User: A loop proline lies beside a cluster of aromatic side chains on my target, the quinol monooxygenase YgiN from Chitinophagaceae. I have a nanobody modelled against that site.

Target: MKKVLVRYKVKADKVTENETLVKEVYKQLNENKIDGFHYCTFKLGDGVSFVHIAFADTEEANTAFSNLPAFKNFQANIKDRCEELPVASPVTIIGSSDFQVI

Starting nanobody: QVQLQESGGGLVQAGGSLRLSCAASGNTSGIDIMGWYRQAPGKEREFVAGIFDGKPNYADSVKGRFTISRDNAKNTVYLQMNSLKPEDTAVYYCAALNLGLWDQYWGQGTQVTVSS

Predicted starting complex, target first:
């Protein structure tokens, strides 16, 4: 089981590219649902920082997401898009209201 | 799993230099990003420098003074800290990330103290 929050900051001229790559991940997830995988992405108010919430109930779900072609495309050049590289933090759900999986 | 061990911290006068090292051991084959973060008393941990596929990235506050490098054969990352200032005083943490799995690892930290 994995519950993580990932934060990174992109270069200002790479924000649109990053969003396009993220949207393609959600397109594939919506077409090919992964049971036990929950994913949400936010752009922060500064317009350049992104937060991803990723919960995998099983190792199989996590592996399926890791092998998603759109996710691999998103990761392929992330080093060139980032002003600040990604950091993942393990999280514990303290509560939720009217969110799907958070 | 991955274990990170920092070394090279200590006390130095302002304007001086230190070189930090962080050796990674265990199942290191999947580590994509290595880097350094720091935490001063009463402050949140902040990014200092990272290296991904040979490309370095720095916080604005350390650009031109700090240099990050990685020896892949030794699974070791280095932080050369030059022109040190009292505001650089902090515990410095080594970080490693497997990007595909979002597995983040942290070292125990090494103290850097810069006296005026």
């Amino acid at each position: 089981m994995k519950k993580v929050l990932v934060r990174y900051k992109v270069k200002a001229d790479k924000v649109t590219e990053n969003e396009t790559l993220v949207k393609e991940v959600y397109k594939q997830l919506n077409e090919n649902k992964i049971d036990g995988f929950h994913y949400c992405t936010f752009k922060l108010g500064d317009g350049v920082s992104f937060v991803h919430i990723a919960f995998a109930d099983t190792e199989e779900a996590n592996t399926a997401f890791s092998n998603l072609p759109a996710f691999k495309n998103f990761q392929a050049n992330i080093k060139d898009r980032c002003e600040e590289l990604p950091v993942a933090s393990p999280v514990t759900i303290i509560g939720s209201s009217d969110f799907q999986v958070i | 799993q991955v274990q990170l061990q920092e070394s090279g911290g200590g006390l130095v006068q302002a304007g001086g230099s230190l070189r930090l090292s962080c050796a990674a051991s265990g199942n290191t084959s999947g580590i994509d990003i290595m880097g350094w973060y720091r935490q001063a008393p009463g402050k949140e941990r902040e990014f200092v420098a990272g290296i991904f596929d040979g490309k370095p990235n720095y916080a604005d506050s350390v650009k031109g003074r700090f240099t990050i490098s990685r020896d892949n054969a030794k699974n070791t990352v280095y932080l050369q800290m030059n022109s040190l200032k009292p505001e650089d005083t902090a515990v410095y943490y080594c970080a490693a990330l497997n990007l595909g799995l979002w597995d983040q690892y942290w070292g125990q930290g090494t103290q850097v103290t810069v006296s005026s």

Advisor: All structures and binding outcomes here are computed predictions, not assay results. Numbering runs sequentially along each chain, without an antibody scheme. Every swap is in the nanobody, and each mutant is built on and compared with the reference, the best design so far.

User: Ile33 in CDR1 touches target Leu85, and Lys55 in CDR2 pairs with target Asp80 near Lys11. What is the expected effect of Ile33Thr+Lys55Trp?

Advisor: It is expected to diminish binding greatly, and no reliable pose emerges. Losing a hydrophobic contact or a salt bridge could be responsible, but the swaps cannot be separated.

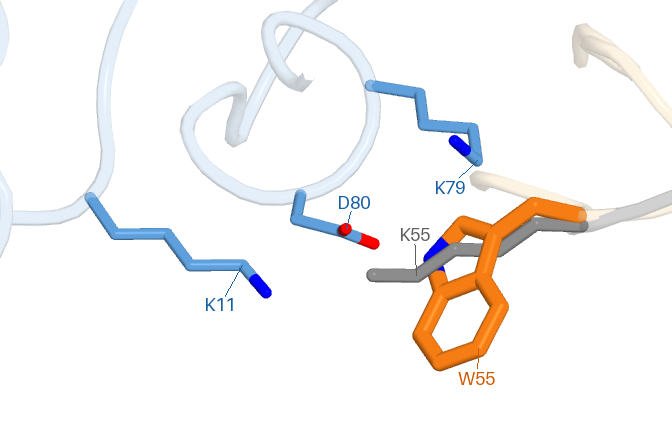
Lys55Trp overlaid on the earlier pose near target Lys11, Lys79 and Asp80, with the old side chain gray, the new one orange and target residues blue. Throughout, dashed lines are the polar contacts of just the one model drawn; the description keeps to bonds found in a majority of the models.

User: Leu101 in CDR3 hydrogen-bonds to target Lys2 through its backbone. Is Leu101Gly predicted to bind more strongly?

Advisor: Yes, it appears to, and it becomes the reference. The backbone bond survives, so glycine may simply let the loop settle. Nearby contacts shift, with nanobody Ile33 moving to target Pro86 and Tyr37 bonding to the backbone of target Ala88.

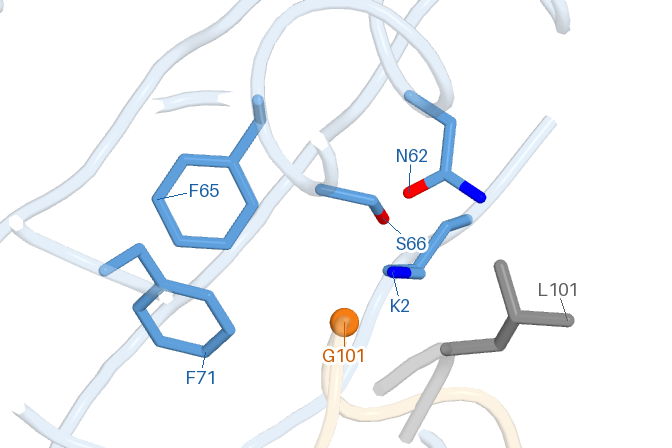
Leu101Gly with target Lys2, Ser66 and Phe71.

User: In CDR3, Gly100 grazes target Ser66, Phe71 and Gln75. Trp102 nestles against target Val6, His52, Phe71, Phe74 and Pro86 and hydrogen-bonds to Tyr39. How does Gly100Ser+Trp102Tyr compare?

Advisor: It is predicted to bind far more weakly, without a dependable pose. Tyrosine may underfill the aromatic pocket, though serine could contribute too.

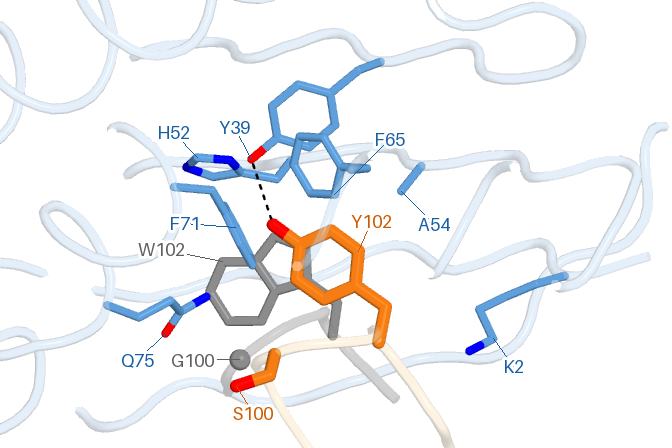
Gly100Ser+Trp102Tyr with target Tyr39, His52, Phe65 and Phe71.

User: How does Gly100Asp alone look, at that lightly touching position?

Advisor: Poor, as predicted binding deteriorates. Aspartate only brushes the same residues and target Lys72, so its charge may lose water without gaining a firm partner.

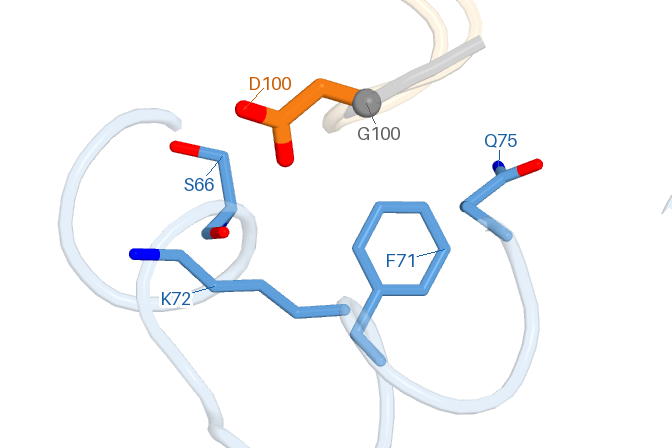
Gly100Asp with target Ser66, Phe71, Lys72 and Gln75.

User: Does Gly100Asn compromise binding?

Advisor: No, it roughly matches the reference in the model, and glycine stays. Asparagine rests on target Ser66. Tolerance of this similarly sized, neutral residue suggests that aspartate's problem is charge.

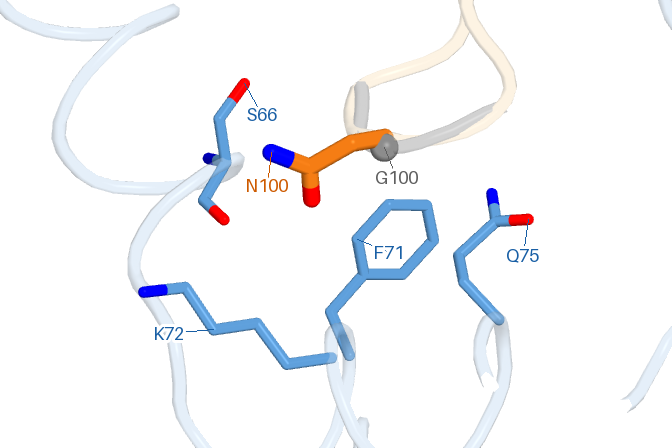
Gly100Asn with target Ser66, Phe71, Lys72 and Gln75.

User: Asp103 in CDR3 forms a salt bridge with target Lys2 and a hydrogen bond with Asn62. What should Gly100Val+Asp103His do?

Advisor: It is expected to diminish binding sharply. Valine meets target Ser66, while histidine hardly reaches Lys2. The lost polar links are a plausible cause, but branched valine might also strain the loop.

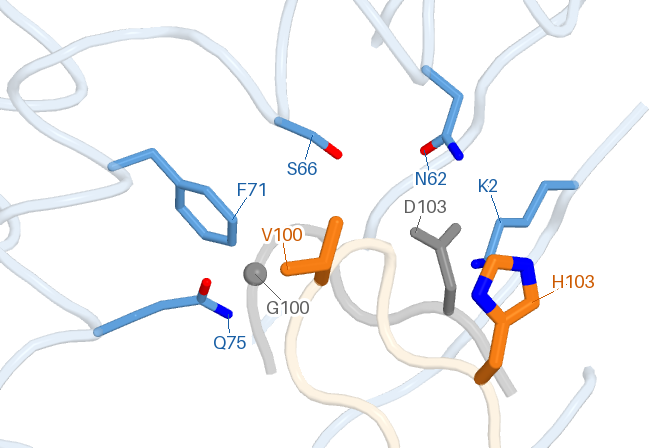
Gly100Val+Asp103His with target Lys2, Asn62 and Ser66.

User: Is Trp102Met, in the aromatic pocket, predicted to bind more strongly?

Advisor: No, it appears far weaker and has no convincing pose. This single swap shows that the prediction depends on tryptophan, probably for its broad ring and its hydrogen bond to target Tyr39. Methionine offers neither.

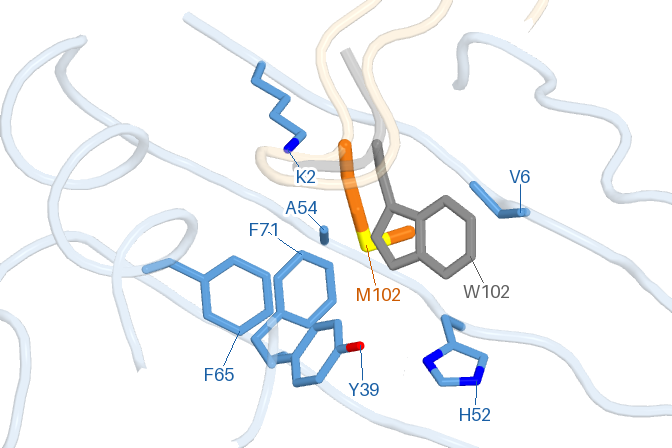
Trp102Met with target Val6, Tyr39, His52 and Phe71.

User: Gly50 in CDR2 has no steady contact, and Leu97 in CDR3 leans on target Ala88. Describe how Gly50Asp+Leu97Glu binds.

Advisor: Far more weakly than the reference, by prediction, with no trustworthy pose. Glutamate seems ill suited to a nonpolar contact, and aspartate may crowd the space at position 50. Either could explain it.

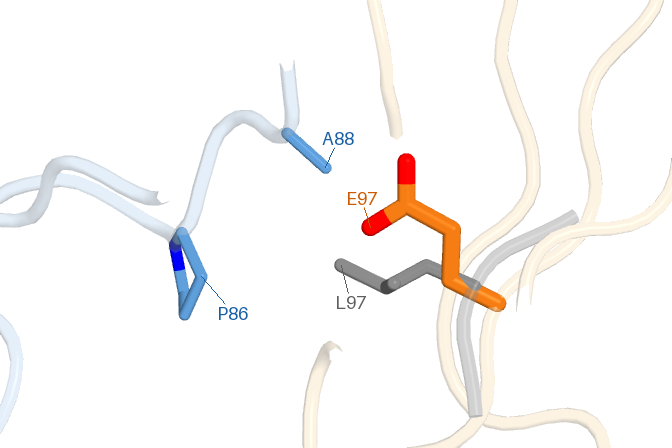
Leu97Glu overlaid on the earlier pose near target Pro86 and Ala88.

User: Phe52 in CDR2 lies against target Lys79 and Leu85. How does Phe52Tyr look?

Advisor: Unremarkable, with predicted binding about unchanged, so phenylalanine stays. Tyrosine keeps both contacts, and its hydroxyl apparently adds nothing.

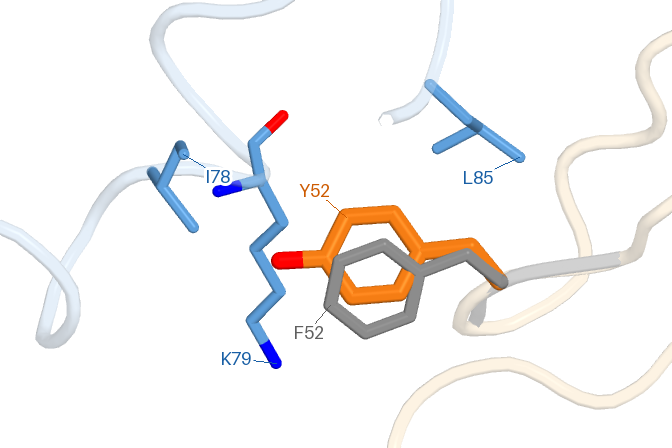
Phe52Tyr with target Ile78, Lys79 and Leu85.

User: Does Phe52Leu, at the same spot, compromise binding?

Advisor: No, it is a predicted improvement and the new reference. Leucine also touches target Lys79 and Leu85, so a ring is unnecessary. It may fit more comfortably, although the contacts alone do not explain the gain.

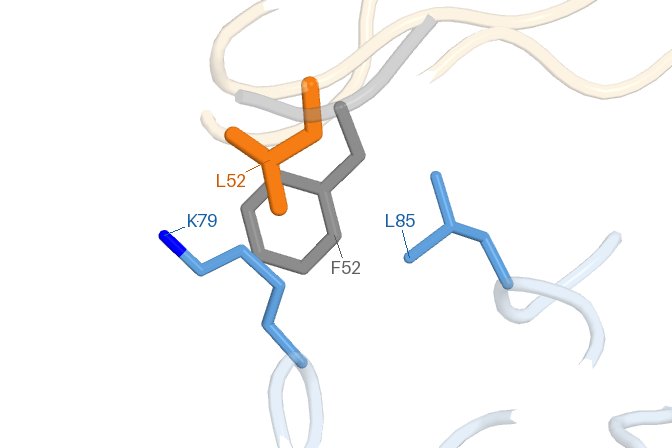
Phe52Leu with target Lys79 and Leu85.

User: What is the expected effect of Leu97Ala, where leucine meets target Ala88?

Advisor: It should diminish binding greatly, and the model finds no secure pose. Leucine's nonpolar bulk probably fills space against the target strand or supports CDR3.

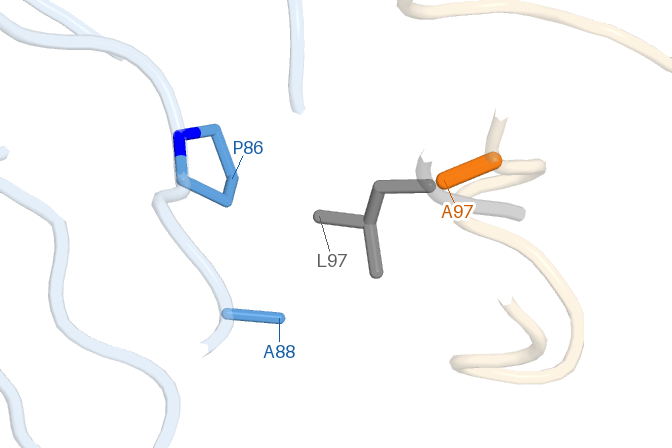
Leu97Ala with target Pro86 and Ala88.

User: Leu52 contacts target Lys79 and Leu85. Is Leu52Val predicted to bind more strongly?

Advisor: No, it appears much weaker. Valine keeps Lys79 but loses Leu85, and nanobody Lys55 loses its bond to the backbone of target Cys82. Valine is probably too short to span what leucine, phenylalanine and tyrosine all reach.

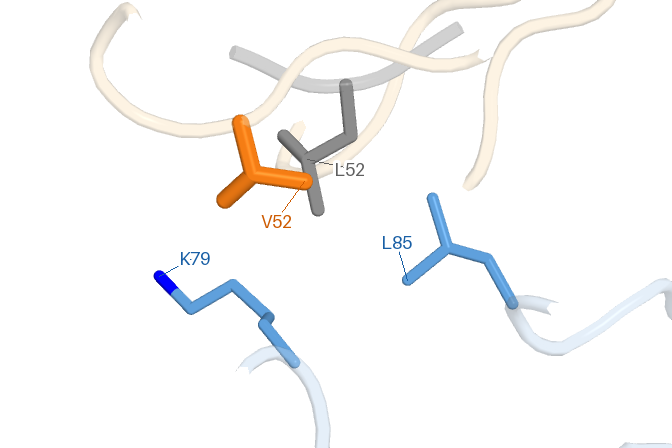
Leu52Val with target Lys79 and Leu85.

User: Ile33 now rests on target Pro86. How does Ile33Gly compare?

Advisor: It is modelled to bind more weakly. Glycine makes no lasting contact, and the salt bridge to target Lys79 passes from nanobody Asp53 to Asp32. Removing the side chain seems to unsettle its neighbours, as nanobody Leu97 also leaves target Ala88.

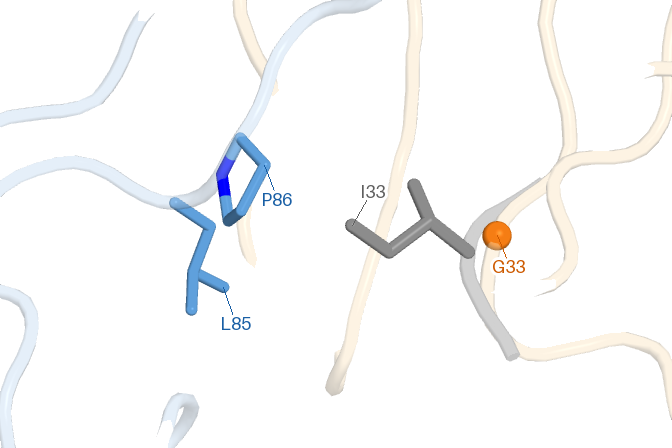
Ile33Gly with target Leu85 and Pro86.

User: Asn57 in CDR2 skims target Glu84, Leu85 and Val87. How does Asn57Leu look?

Advisor: Very poor, as predicted binding drops steeply. Leucine presses on target Glu83, Glu84 and Leu85, but framework Tyr37 and Phe47 lose their links to target Ala88 and Val87. A greasy side chain at this acidic edge may displace more useful contacts.

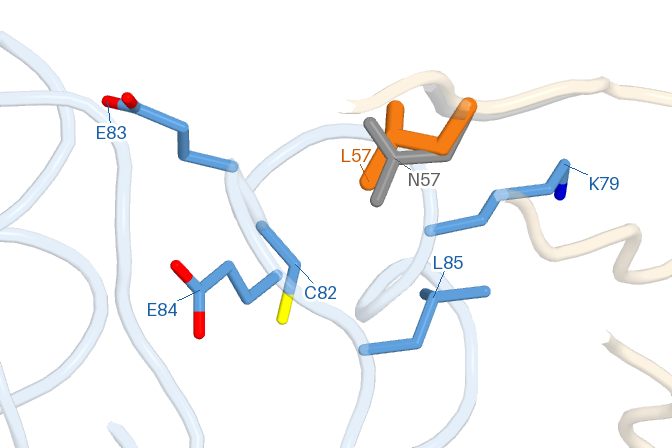
Asn57Leu near target Glu83, Glu84 and Leu85, with the old nanobody overlaid on the new pose.

User: Leu99 in CDR3 sits on target Pro86. Does Leu99Lys compromise binding?

Advisor: Yes, severely, according to the prediction. Lysine moves to target Gln75, while nanobody Gly101 and Trp102 lose their hydrogen bonds to target Lys2 and Tyr39, respectively. Despite new Trp102 contacts, the charge seems to disturb the loop's seating.

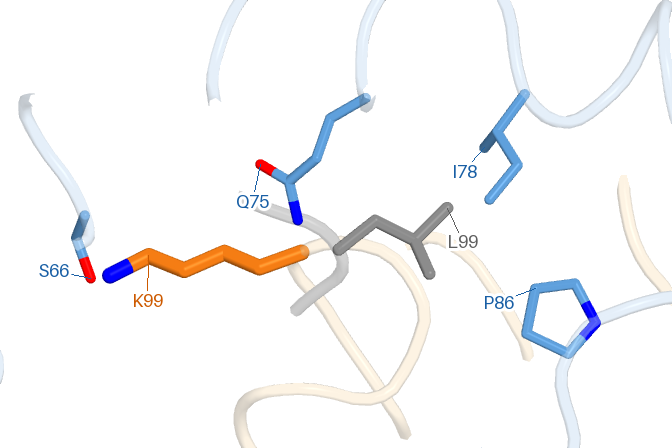
Leu99Lys with target Gln75, Ile78 and Pro86.

User: Gly101 bonds to target Lys2 through its backbone. What should the reversal Gly101Leu do?

Advisor: It is expected to diminish binding. Leucine keeps that bond and adds contact with target Ser66, yet glycine is again preferred, perhaps for its backbone freedom.

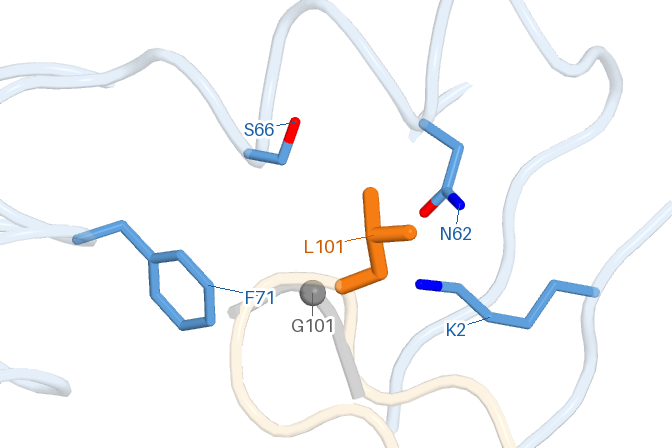
Gly101Leu with target Lys2, Asn62, Ser66 and Phe71.

User: Is Leu99Thr, replacing the leucine on target Pro86, predicted to bind more strongly?

Advisor: No, it appears weaker. Threonine hydrogen-bonds to target Gln75 but gives up Pro86. As lysine does the same with the proline, nonpolar contact there probably matters.

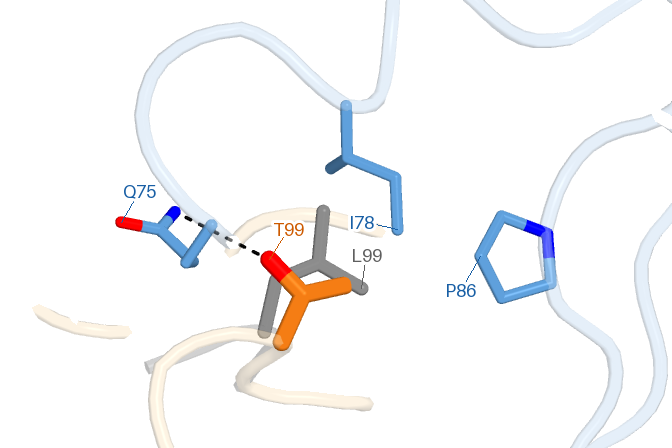
Leu99Thr with target Gln75, Ile78 and Pro86.

User: Lys55 touches target Leu85 and bonds to the Cys82 backbone, while Gln104 in CDR3 contacts target Ala88. Describe how Lys55Arg+Gln104Leu binds.

Advisor: It is predicted to bind more tightly and becomes the reference. Arginine keeps both contacts and adds a hydrogen bond to the backbone of target Lys79, while leucine offers Ala88 a nonpolar partner. Either or both could account for the gain.

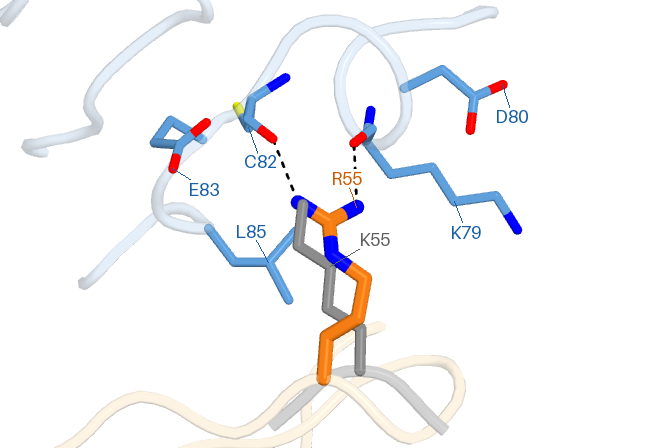
Lys55Arg with target Lys79, Cys82 and Leu85.

User: Which design comes out best overall?

Advisor: That one, carrying Phe52Leu+Lys55Arg+Leu101Gly+Gln104Leu. It is predicted to bind far better than the start, with a confidently modelled interface.

Final nanobody: QVQLQESGGGLVQAGGSLRLSCAASGNTSGIDIMGWYRQAPGKEREFVAGILDGRPNYADSVKGRFTISRDNAKNTVYLQMNSLKPEDTAVYYCAALNLGGWDLYWGQGTQVTVSS

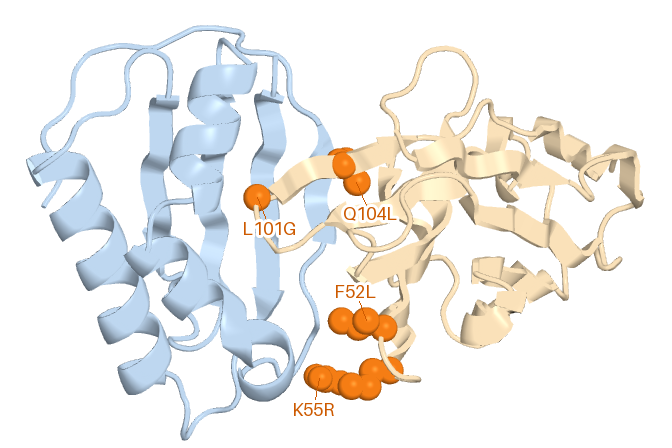
The whole final complex, with the target pale blue, the nanobody pale orange and side chains that differ from the start as orange spheres.

User: What does this target want from a binder?

Advisor: The predictions favor tryptophan at nanobody position 102, filling the pocket around target Tyr39, His52, Phe65, Phe71 and Phe74. Beside it, they favor glycine at 101 and retain Asp103, which links to target Lys2 and Asn62.

They also favor nonpolar cover along the target stretch from Leu85 to Ala88, with Leu52 on Leu85, Ile33 and Leu99 on Pro86, Phe47 on Val87 and Leu97 on Ala88. At the rim, Asp53 pairs with target Lys79. Arg55, which reaches the target backbone, and Leu104 are supported only as a pair.

The changes to avoid are shrinking nanobody positions 33, 97 or 102, shortening 52 to valine, and placing a polar or charged residue at 99, aspartate at 100 or leucine at 57. An added contact is no guarantee of better predicted binding, especially when established ones are lost.